The target, flagellar protein FlgN from Verrucomicrobiota (possibly a single domain of it): MTEQPAQPNLEQLAGELRAHLDLCNNILATVQHEHQQLKGGDVKDLKTLFQHRNGTLEQLTVAQQKMFSHKAAWMQLTPAEREAHPEIADLIRKNLDLIMKIVLLDRENEKLLLQNKLVPSSHLPPAGRQNPSLVAQRYQANH
The starting antibody, heavy then light chain, each numbered sequentially from its first residue: VH: QVQLQQSGAELMKPGASVKISCKATGYIIKFFPLAWVKQRPGHGLEWIGEIFSLEGETNYNEKFKGKATFTADTSSNTAYMQLSSLTSEDSAVYYCARSMGFLSRFDYWGQGTTLTVSS VL: DIQMTQTTSSLSASLGDRVTISCRASQDISGLLNWYQQKPDGTVKLLIYYTDLLQSGVPSRFSGSGSGTDYSLTISNLEQEDIATYFCQQAYSPPPTFGGGTKLEIK

Modelled complex:
């Protein structure tokens, strides 16, 4: 019979951090897909794009809320206890690195979106009132 | 769960400086721009500017350059705005708010900090 | 800077009414317009972004419309908790700018 408390909180924390890595990788994949769409000019409907981007922001906010809670729990341990579990410290670092990648890429996507939207139709020739960039946005440039 | 908690009301004399804090809980402050907004009685809301501490960027409304200075302490998850050379025109309620940069949407707001500047 | 105008500064209505608040931009802002609610205690919340997209957690009795320079916020079936000041804000060109606000009161 063991009287020692199991360390289910640390094992549970590590498991939650691994699941959080999967969540962040899924969010990153979504943002990477959006990046390719914006670079290729494949934007059909700006309102739908803004709704998808808002959904991604909400997922990222939830991920950060979870990460904030996990990091707070980790910091309640003593320095000696944390040094005994470098695998948990590594999981925290990897999660924060993924969140940083997601945020920076999303900001690049926002810049591309603004660049594509700020080309006014008044700059097109009168007979061809289509902006070449706007046409590229509607279908692939090598179409 | 996302909260922005601002420091309390301030009563200051003309010519002084004041520093207002905005502590975030429920998200990591460096990953989103944080805006500052001024509201005087009978006036609308004025965007003062924003700080995006992940990239070390600050953007100020030209009207407030030289008046406001933004900093952030990522270890305490807290942003700061300093207002210098106070005049009665600086008497207002000041808000911090989370923003999305160029497509500015201020989705979470602090409770506001009242600044009164009087002689 | 883009000027945002809310010509009605104060508006009275009865519970259950449909209320429309107007906002005009000094230039075309291509639908990049947001609406905010400021309660009497100073609490500010985002209601609507990009003209007519409802922020998460906002009641469906709030709706937005408009294009170009002219935009509107509509509150259907007015409730007591809707007593507030409403601000429009353009997100088209830095700096983001706000309308002067419309204070909604119950008769």
């Amino acid at each position: 019979m063991t009287e020692q408390p199991a360390q289910p909180n640390l094992e549970q924390l590590a498991g939650e951090l691994r699941a959080h890595l999967d969540l962040c990788n899924n969010i990153l994949a979504t943002v990477q897909h959006e990046h390719q769409q914006l670079k290729g000019g494949d934007v059909k409907d700006l309102k739908t794009l803004f709704q998808h981007r808002n959904g991604t922001l909400e997922q990222l906010t939830v991920a950060q809320q979870k990460m904030f809670s996990h990091k707070a729990a980790w910091m309640q341990l003593t320095p000696a206890e944390r040094e005994a579990h470098p695998e948990i410290a590594d999981l925290i670092r990897k999660n924060l690195d993924l969140i940083m990648k997601i945020v920076l890429l999303d900001r690049e996507n926002e810049k591309l979106l603004l660049q594509n939207k700020l080309v006014p139709s008044s700059h097109l020739p009168p007979a061809g009132r289509q902006n070449p960039s706007l046409v590229a946005q509607r279908y692939q440039a090598n179409h | 769960q996302v909260q922005l908690q601002q420091s309390g009301a301030e009563l200051m004399k003309p010519g002084a400086s004041v520093k207002i804090s905005c502590k975030a809980t429920g998200y990591i402050i460096k990953f989103f721009p944080l805006a500052w907004v001024k509201q005087r009685p009978g006036h609308g809301l004025e965007w003062i500017g924003e700080i995006f501490s992940l990239e070390g960027e600050t953007n100020y409304n030209e009207k407030f350059k030289g008046k406001a200075t933004f900093t952030a302490d990522t270890s305490s998850n807290t942003a700061y705005m300093q207002l210098s050379s106070l005049t009665s025109e600086d008497s207002a309620v000041y808000y911090c708010a989370r923003s999305m940069g160029f497509l500015s949407r201020f989705d979470y707001w602090g409770q506001g900090t009242t600044l009164t500047v009087s002689s | 800077d883009i000027q945002m105008t809310q010509t009605t500064s104060s508006l009275s209505a009865s519970l259950g009414d449909r209320v429309t608040i107007s906002c005009r931009a000094s230039q075309d802002i291509s639908g990049l317009l947001n609406w905010y609610q400021q309660k009497p205690d100073g609490t500010v919340k985002l209601l609507i972004y990009y003209t007519d997209l409802l922020q998460s957690g906002v009641p469906s009795r709030f709706s937005g419309s408009g294009s170009g320079t002219d935009y509107s916020l509509t509150i259907s079936n007015l409730e007591q908790e809707d007593i507030a000041t409403y601000f429009c804000q353009q997100a088209y060109s830095p700096p983001p700018t706000f309308g002067g606000g419309t204070k909604l009161e119950i008769k």
Everything said here about structures, and about stronger or weaker binding, comes from computed predictions of the interface, not from measurement.

Q: True or false: heavy Phe102Trp makes the starting design, our first baseline, a weaker binder of the target? Phe102 sits in the third heavy-chain loop, CDR-H3, and packs against the target's Leu114.

A: False; predicted binding barely shifts, and the baseline stays as it is. Trp102 keeps Leu114, adds packing on the target's Lys111, and its backbone hydrogen-bonds to Glu110. Elsewhere, heavy Leu54 loses its contact with Val103. Both side chains are large and aromatic, which may be why the exchange is nearly neutral.

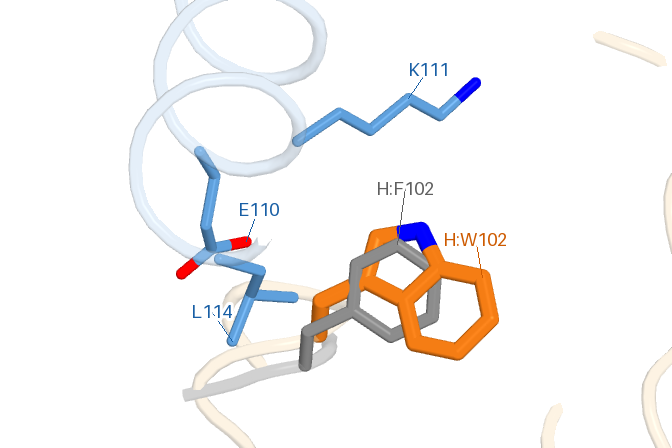
Heavy Phe102Trp with target residues Glu110, Lys111 and Leu114; the old side chain is gray, the new one orange and the target blue. The close-ups each come from a single predicted structure, whose polar contacts are dashed; a bond that most other predictions lack is treated as absent in the text.

Q: How should the heavy Phe31Ile variant be ranked against the baseline in binding the target? Phe31, in CDR-H1, packs on the target's Gln64, Ile99, Met100 and Val103.

A: Below it, by prediction, so Phe31 stays. Ile31 still touches Gln64, Ile99 and Val103 but not Met100. The binder also settles differently: heavy Lys30 gains Met100, while heavy Phe32 loses Leu60, heavy Arg98 its hydrogen bond to Thr61, and light Leu53 its contact with Gln51. Isoleucine is smaller and has no aromatic ring, so it probably fills this greasy site less well.

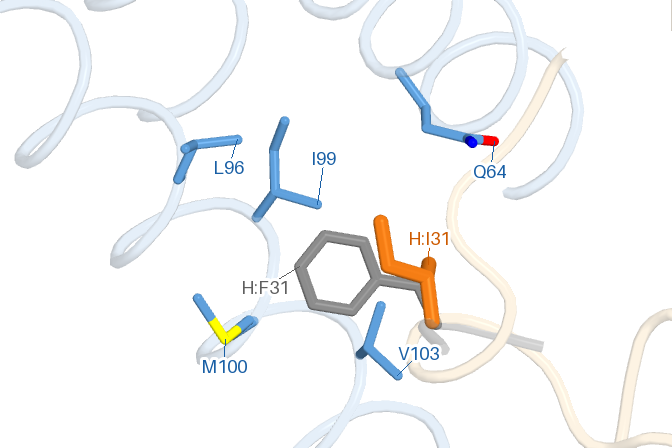
Heavy Phe31Ile with target residues Gln64, Leu96, Ile99, Met100 and Val103.

Q: I am working through a panel of designs and would value your view: does heavy Phe31Trp make the binder stick better to the target? The residue replaced is the same Phe31, with the same four target neighbors.

A: No, binding is predicted to get worse, and the baseline is unchanged. Trp31 holds Gln64, Ile99 and Val103 but, like isoleucine, misses Met100. The backbone of light Tyr92 gains a hydrogen bond to Lys117, without rescuing the design. Tryptophan keeps the aromatic character, so its extra bulk may be the problem.

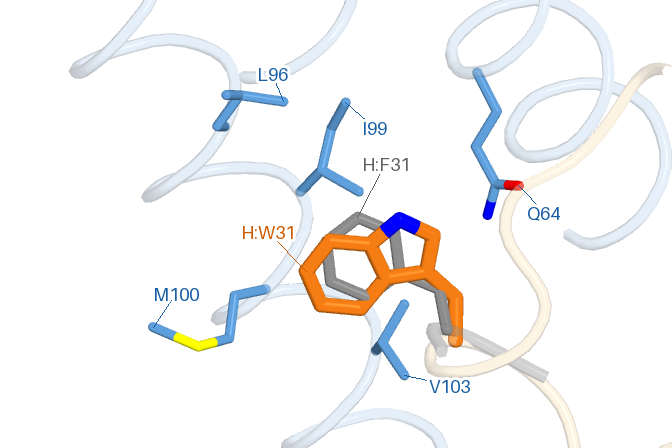
Heavy Phe31Trp with target residues Gln64, Leu96, Ile99, Met100 and Val103.

Q: Compared with the baseline, could you tell me whether the light Tyr50Lys version has improved binding to the target? Tyr50, in CDR-L2, packs on the target's Lys47 and Phe50.

A: No, predicted binding is on a par, and the substitution is not carried forward. The Lys50 side chain hydrogen-bonds to the backbone of the target's Phe50, and the binder shifts. Heavy Ile28 gains Phe68, heavy Phe32 trades Leu60 for Thr61, and heavy Glu50 forms a salt bridge with Arg107; heavy Arg98 loses its hydrogen bond to Thr61, and light Tyr49 its packing on Asn54. The new polar contacts may offset the lost aromatic packing.

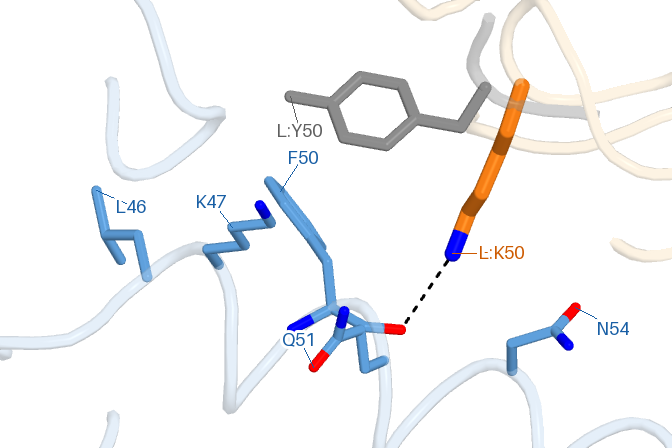
Light Tyr50Lys with target residues Leu46, Lys47, Phe50, Gln51 and Asn54.

Q: Is predicted binding to the target diminished in the light Gln55Tyr variant? Gln55, also in CDR-L2, only grazes the target's Asn54.

A: No, it is undiminished, though no better either, so the baseline stands. Tyr55 finds no lasting contact with the target. A side chain that meets so little, before or after, would be expected to matter little.

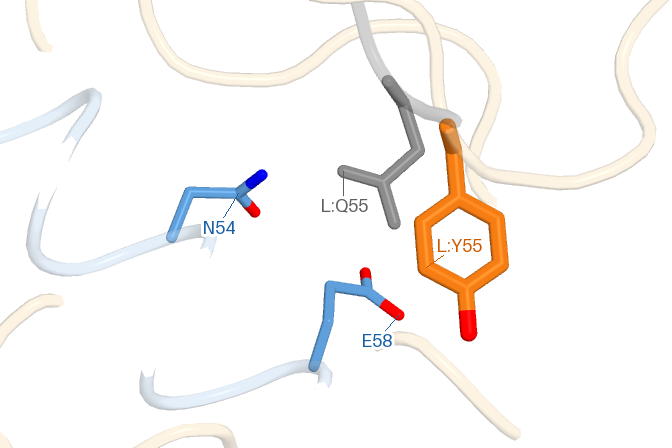
Light Gln55Tyr with target residues Asn54 and Glu58.

Q: True or false: light Ser56Arg makes the binder a weaker binder of the target? Ser56, near the end of CDR-L2, has only a fleeting contact with the target's Glu58.

A: False; predicted binding hardly moves, and Ser56 is kept. Arg56 packs on Glu58 and forms a salt bridge with it, as opposite charges should. That this brings no gain suggests the pair adds little here, perhaps because both charges must give up water to meet.

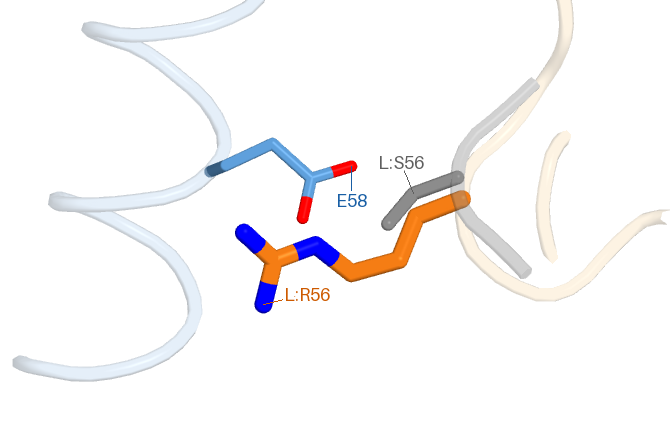
Light Ser56Arg with target residue Glu58.

Q: How should the heavy Ile28Phe variant be ranked against the baseline in binding the target? Ile28, in CDR-H1, hydrogen-bonds to the target's Gln64 through its backbone, and its side chain has no listed packing.

A: Above it, by prediction, so Phe28 is carried forward into a new baseline. The backbone hydrogen bond remains, and the side chain now packs on Met67, Phe68, Lys71 and Leu96. Heavy Phe52 loses Val103. The likely reason is that a larger, aromatic side chain reaches a mostly apolar patch that isoleucine leaves unused.

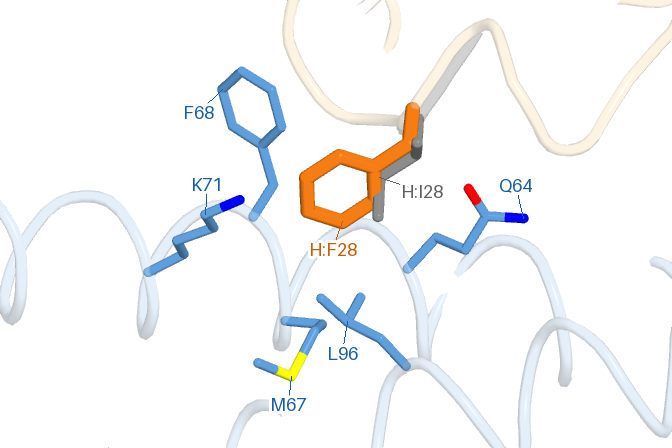
Heavy Ile28Phe with target residues Gln64, Met67, Phe68, Lys71 and Leu96.

Q: I am weighing another design and would appreciate your view: does heavy Leu103Arg make the binder stick better to the target? In the new baseline Leu103, in CDR-H3, packs on the target's Phe50 and Glu110, and its backbone hydrogen-bonds to Glu110.

A: No, it is predicted to make binding worse, and Leu103 stays. Arg103 keeps the backbone hydrogen bond and packs on Leu114, but loses Phe50. Heavy Leu54 also loses Val103, and heavy Phe102 loses Arg107. A charged side chain is probably a poor substitute for a greasy one beside Phe50.

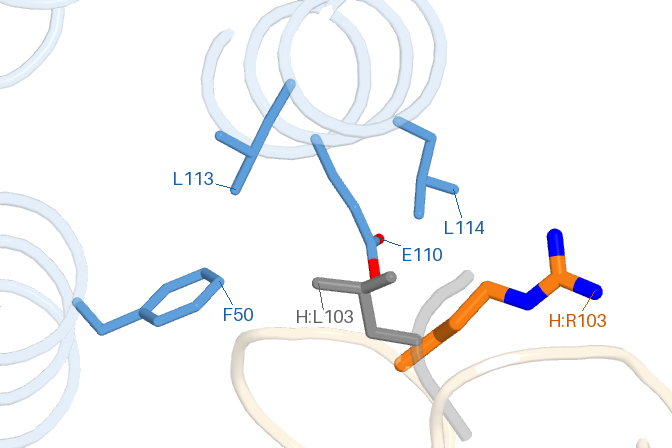
Heavy Leu103Arg with target residues Phe50, Glu110, Leu113 and Leu114.

Q: Set beside the baseline, has the heavy Phe102Leu version improved binding to the target? Phe102 now packs on the target's Arg107, Glu110 and Lys111, with a backbone hydrogen bond to Glu110.

A: No, the two are predicted to be level, and the baseline does not change. Leu102 keeps all of those contacts and adds Leu114. Heavy Phe52 regains Val103, while heavy Tyr27 loses Gln64. With tryptophan also level here, the site seems to accept apolar side chains of quite different sizes.

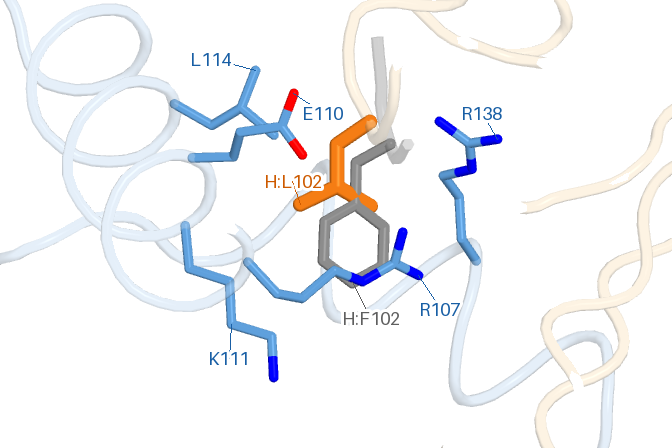
Heavy Phe102Leu with target residues Arg107, Glu110, Lys111, Leu114 and Arg138.

Q: Is predicted binding to the target diminished in the heavy Phe31Leu variant? Phe31 still packs on Gln64, Ile99, Met100 and Val103.

A: Yes, diminished, so Phe31 remains. Leu31 keeps Gln64, Ile99 and Met100 but loses Val103, although heavy Phe52 picks that residue up. As with isoleucine, a smaller side chain without a ring probably packs less fully.

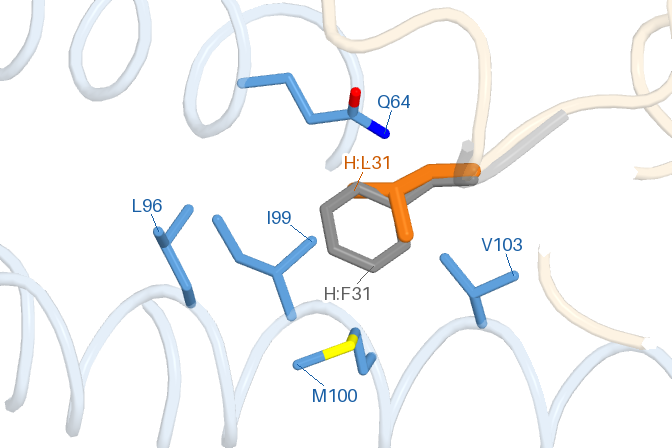
Heavy Phe31Leu with target residues Gln64, Leu96, Ile99, Met100 and Val103.

Q: True or false: light Leu32Val makes the binder a weaker binder of the target? Leu32, in CDR-L1, packs on the target's Phe50 and Lys117.

A: False; the prediction puts it level with the baseline, which is retained. Val32 packs on Pro120 instead, and the binder shifts. Heavy Phe102 gains Phe50 and Arg53 but gives up Arg107 and Lys111, and light Tyr49 loses its hydrogen bond to Asn54. The gains and losses may simply cancel.

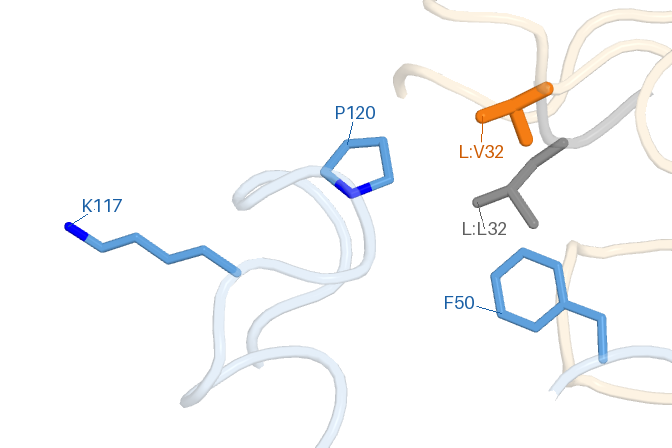
Light Leu32Val with target residues Phe50, Lys117 and Pro120.

Q: How should the heavy Phe31Ser variant be ranked against the baseline in binding the target? It replaces the same Phe31, with its four target contacts intact.

A: Level with it, by prediction, and Phe31 is kept. Ser31 gives up the packing and hydrogen-bonds to Gln64. Heavy Phe52 gains Val103, but heavy Val2 loses Gln65, heavy Thr25 loses Phe68 and heavy Phe28 loses Lys71. The contacts do not clearly explain why serine holds level where isoleucine, leucine and tryptophan fall behind; its polar bond to Gln64 may compensate.

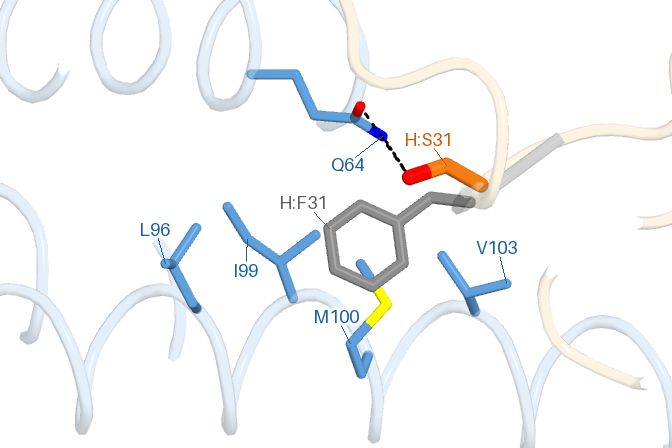
Heavy Phe31Ser with target residues Gln64, Leu96, Ile99, Met100 and Val103.

Q: One more design on which I would welcome your view: does heavy Met100Trp make the binder stick better to the target? Met100, in CDR-H3, packs on the target's Leu57.

A: Yes, binding is predicted to improve, and Trp100 joins Phe28 in the new baseline. Trp100 keeps Leu57 and also packs on Asp106. Its larger, aromatic surface probably covers more of the target than methionine's slim chain.

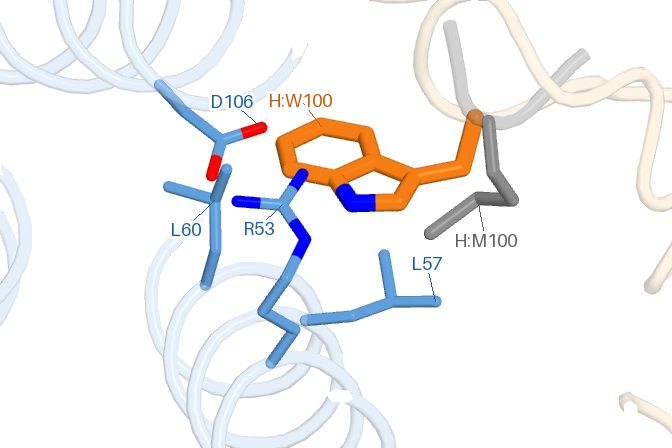
Heavy Met100Trp with target residues Arg53, Leu57, Leu60 and Asp106.

Q: Against the baseline, does the light Asp52Gly version show improved binding to the target? Asp52, in CDR-L2, forms a salt bridge with the target's Lys47.

A: No, predicted binding is on a par, and Asp52 stays. Gly52 has no side chain to offer and makes no steady contact. Losing the charge pair at no visible cost suggests that it contributes little.

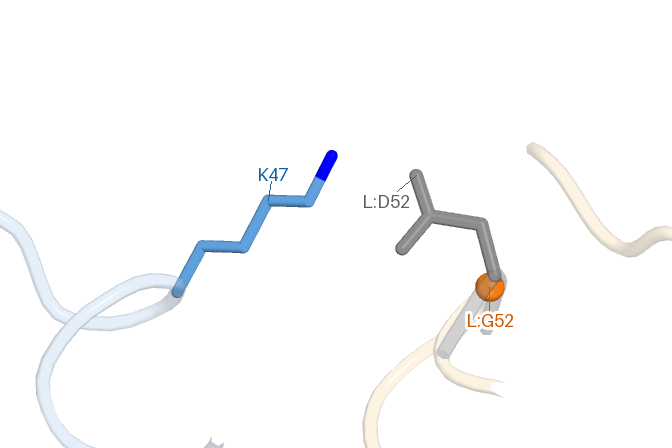
Light Asp52Gly with target residue Lys47.

Q: Is predicted binding to the target diminished in the heavy Phe52Tyr variant? Phe52, in CDR-H2, packs on the target's Arg107.

A: Yes, diminished, so Phe52 is retained. Tyr52 still packs on Arg107, but the binder shifts and heavy Phe102 loses its own contact with Arg107. The added polar hydroxyl may be unwelcome here, though the contacts explain the drop only in part.

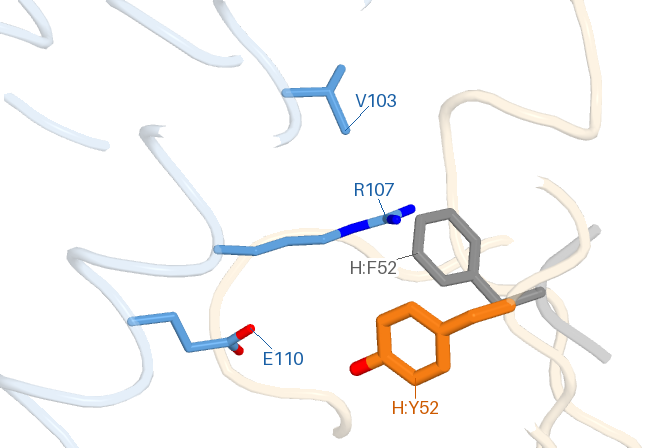
Heavy Phe52Tyr with target residues Val103, Arg107 and Glu110.

Q: Which design is the overall best, and how does it compare with the start?

A: It is the last baseline, heavy Ile28Phe + heavy Met100Trp, and it is predicted to bind far better than the starting design.
Its heavy and light chains: VH: QVQLQQSGAELMKPGASVKISCKATGYFIKFFPLAWVKQRPGHGLEWIGEIFSLEGETNYNEKFKGKATFTADTSSNTAYMQLSSLTSEDSAVYYCARSWGFLSRFDYWGQGTTLTVSS VL: DIQMTQTTSSLSASLGDRVTISCRASQDISGLLNWYQQKPDGTVKLLIYYTDLLQSGVPSRFSGSGSGTDYSLTISNLEQEDIATYFCQQAYSPPPTFGGGTKLEIK

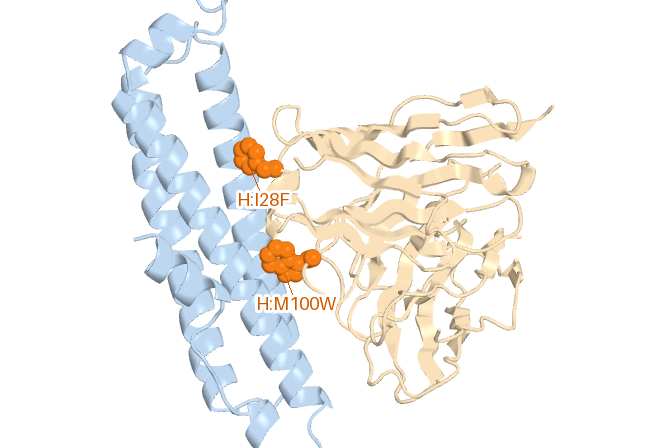
The whole final complex, with the target pale blue, the binder pale orange and the side chains that differ from the start shown as orange spheres.

Q: What does this target want from a binder?

A: The predictions favor a heavy chain that lays large, greasy side chains along the target's helices. At heavy 28 they favor phenylalanine over isoleucine, packed among Met67, Phe68, Lys71 and Leu96. At heavy 100 they favor tryptophan over methionine, against Leu57 and Asp106. Heavy 103 is better left as leucine than given arginine's charge, and heavy 52 better as phenylalanine than tyrosine.

Heavy 31 is subtler. Phenylalanine is the safe choice, and isoleucine, leucine and tryptophan are best avoided, yet serine holds level, so greasiness alone does not decide this site. Heavy 102 is more forgiving, with phenylalanine, tryptophan and leucine about equal.

On the light chain, the substitutions tried at 32, 50, 52, 55 and 56 all leave predicted binding about where it was. These positions look tolerant, and a new salt bridge there, such as Arg56 with Glu58, should not be counted on for a gain. Heavy Glu55 and Glu57 pair with Arg107 in the final model, and heavy Arg98 and Arg105 hydrogen-bond to Thr61 and Asn54, but none of these four was varied, so their worth remains open.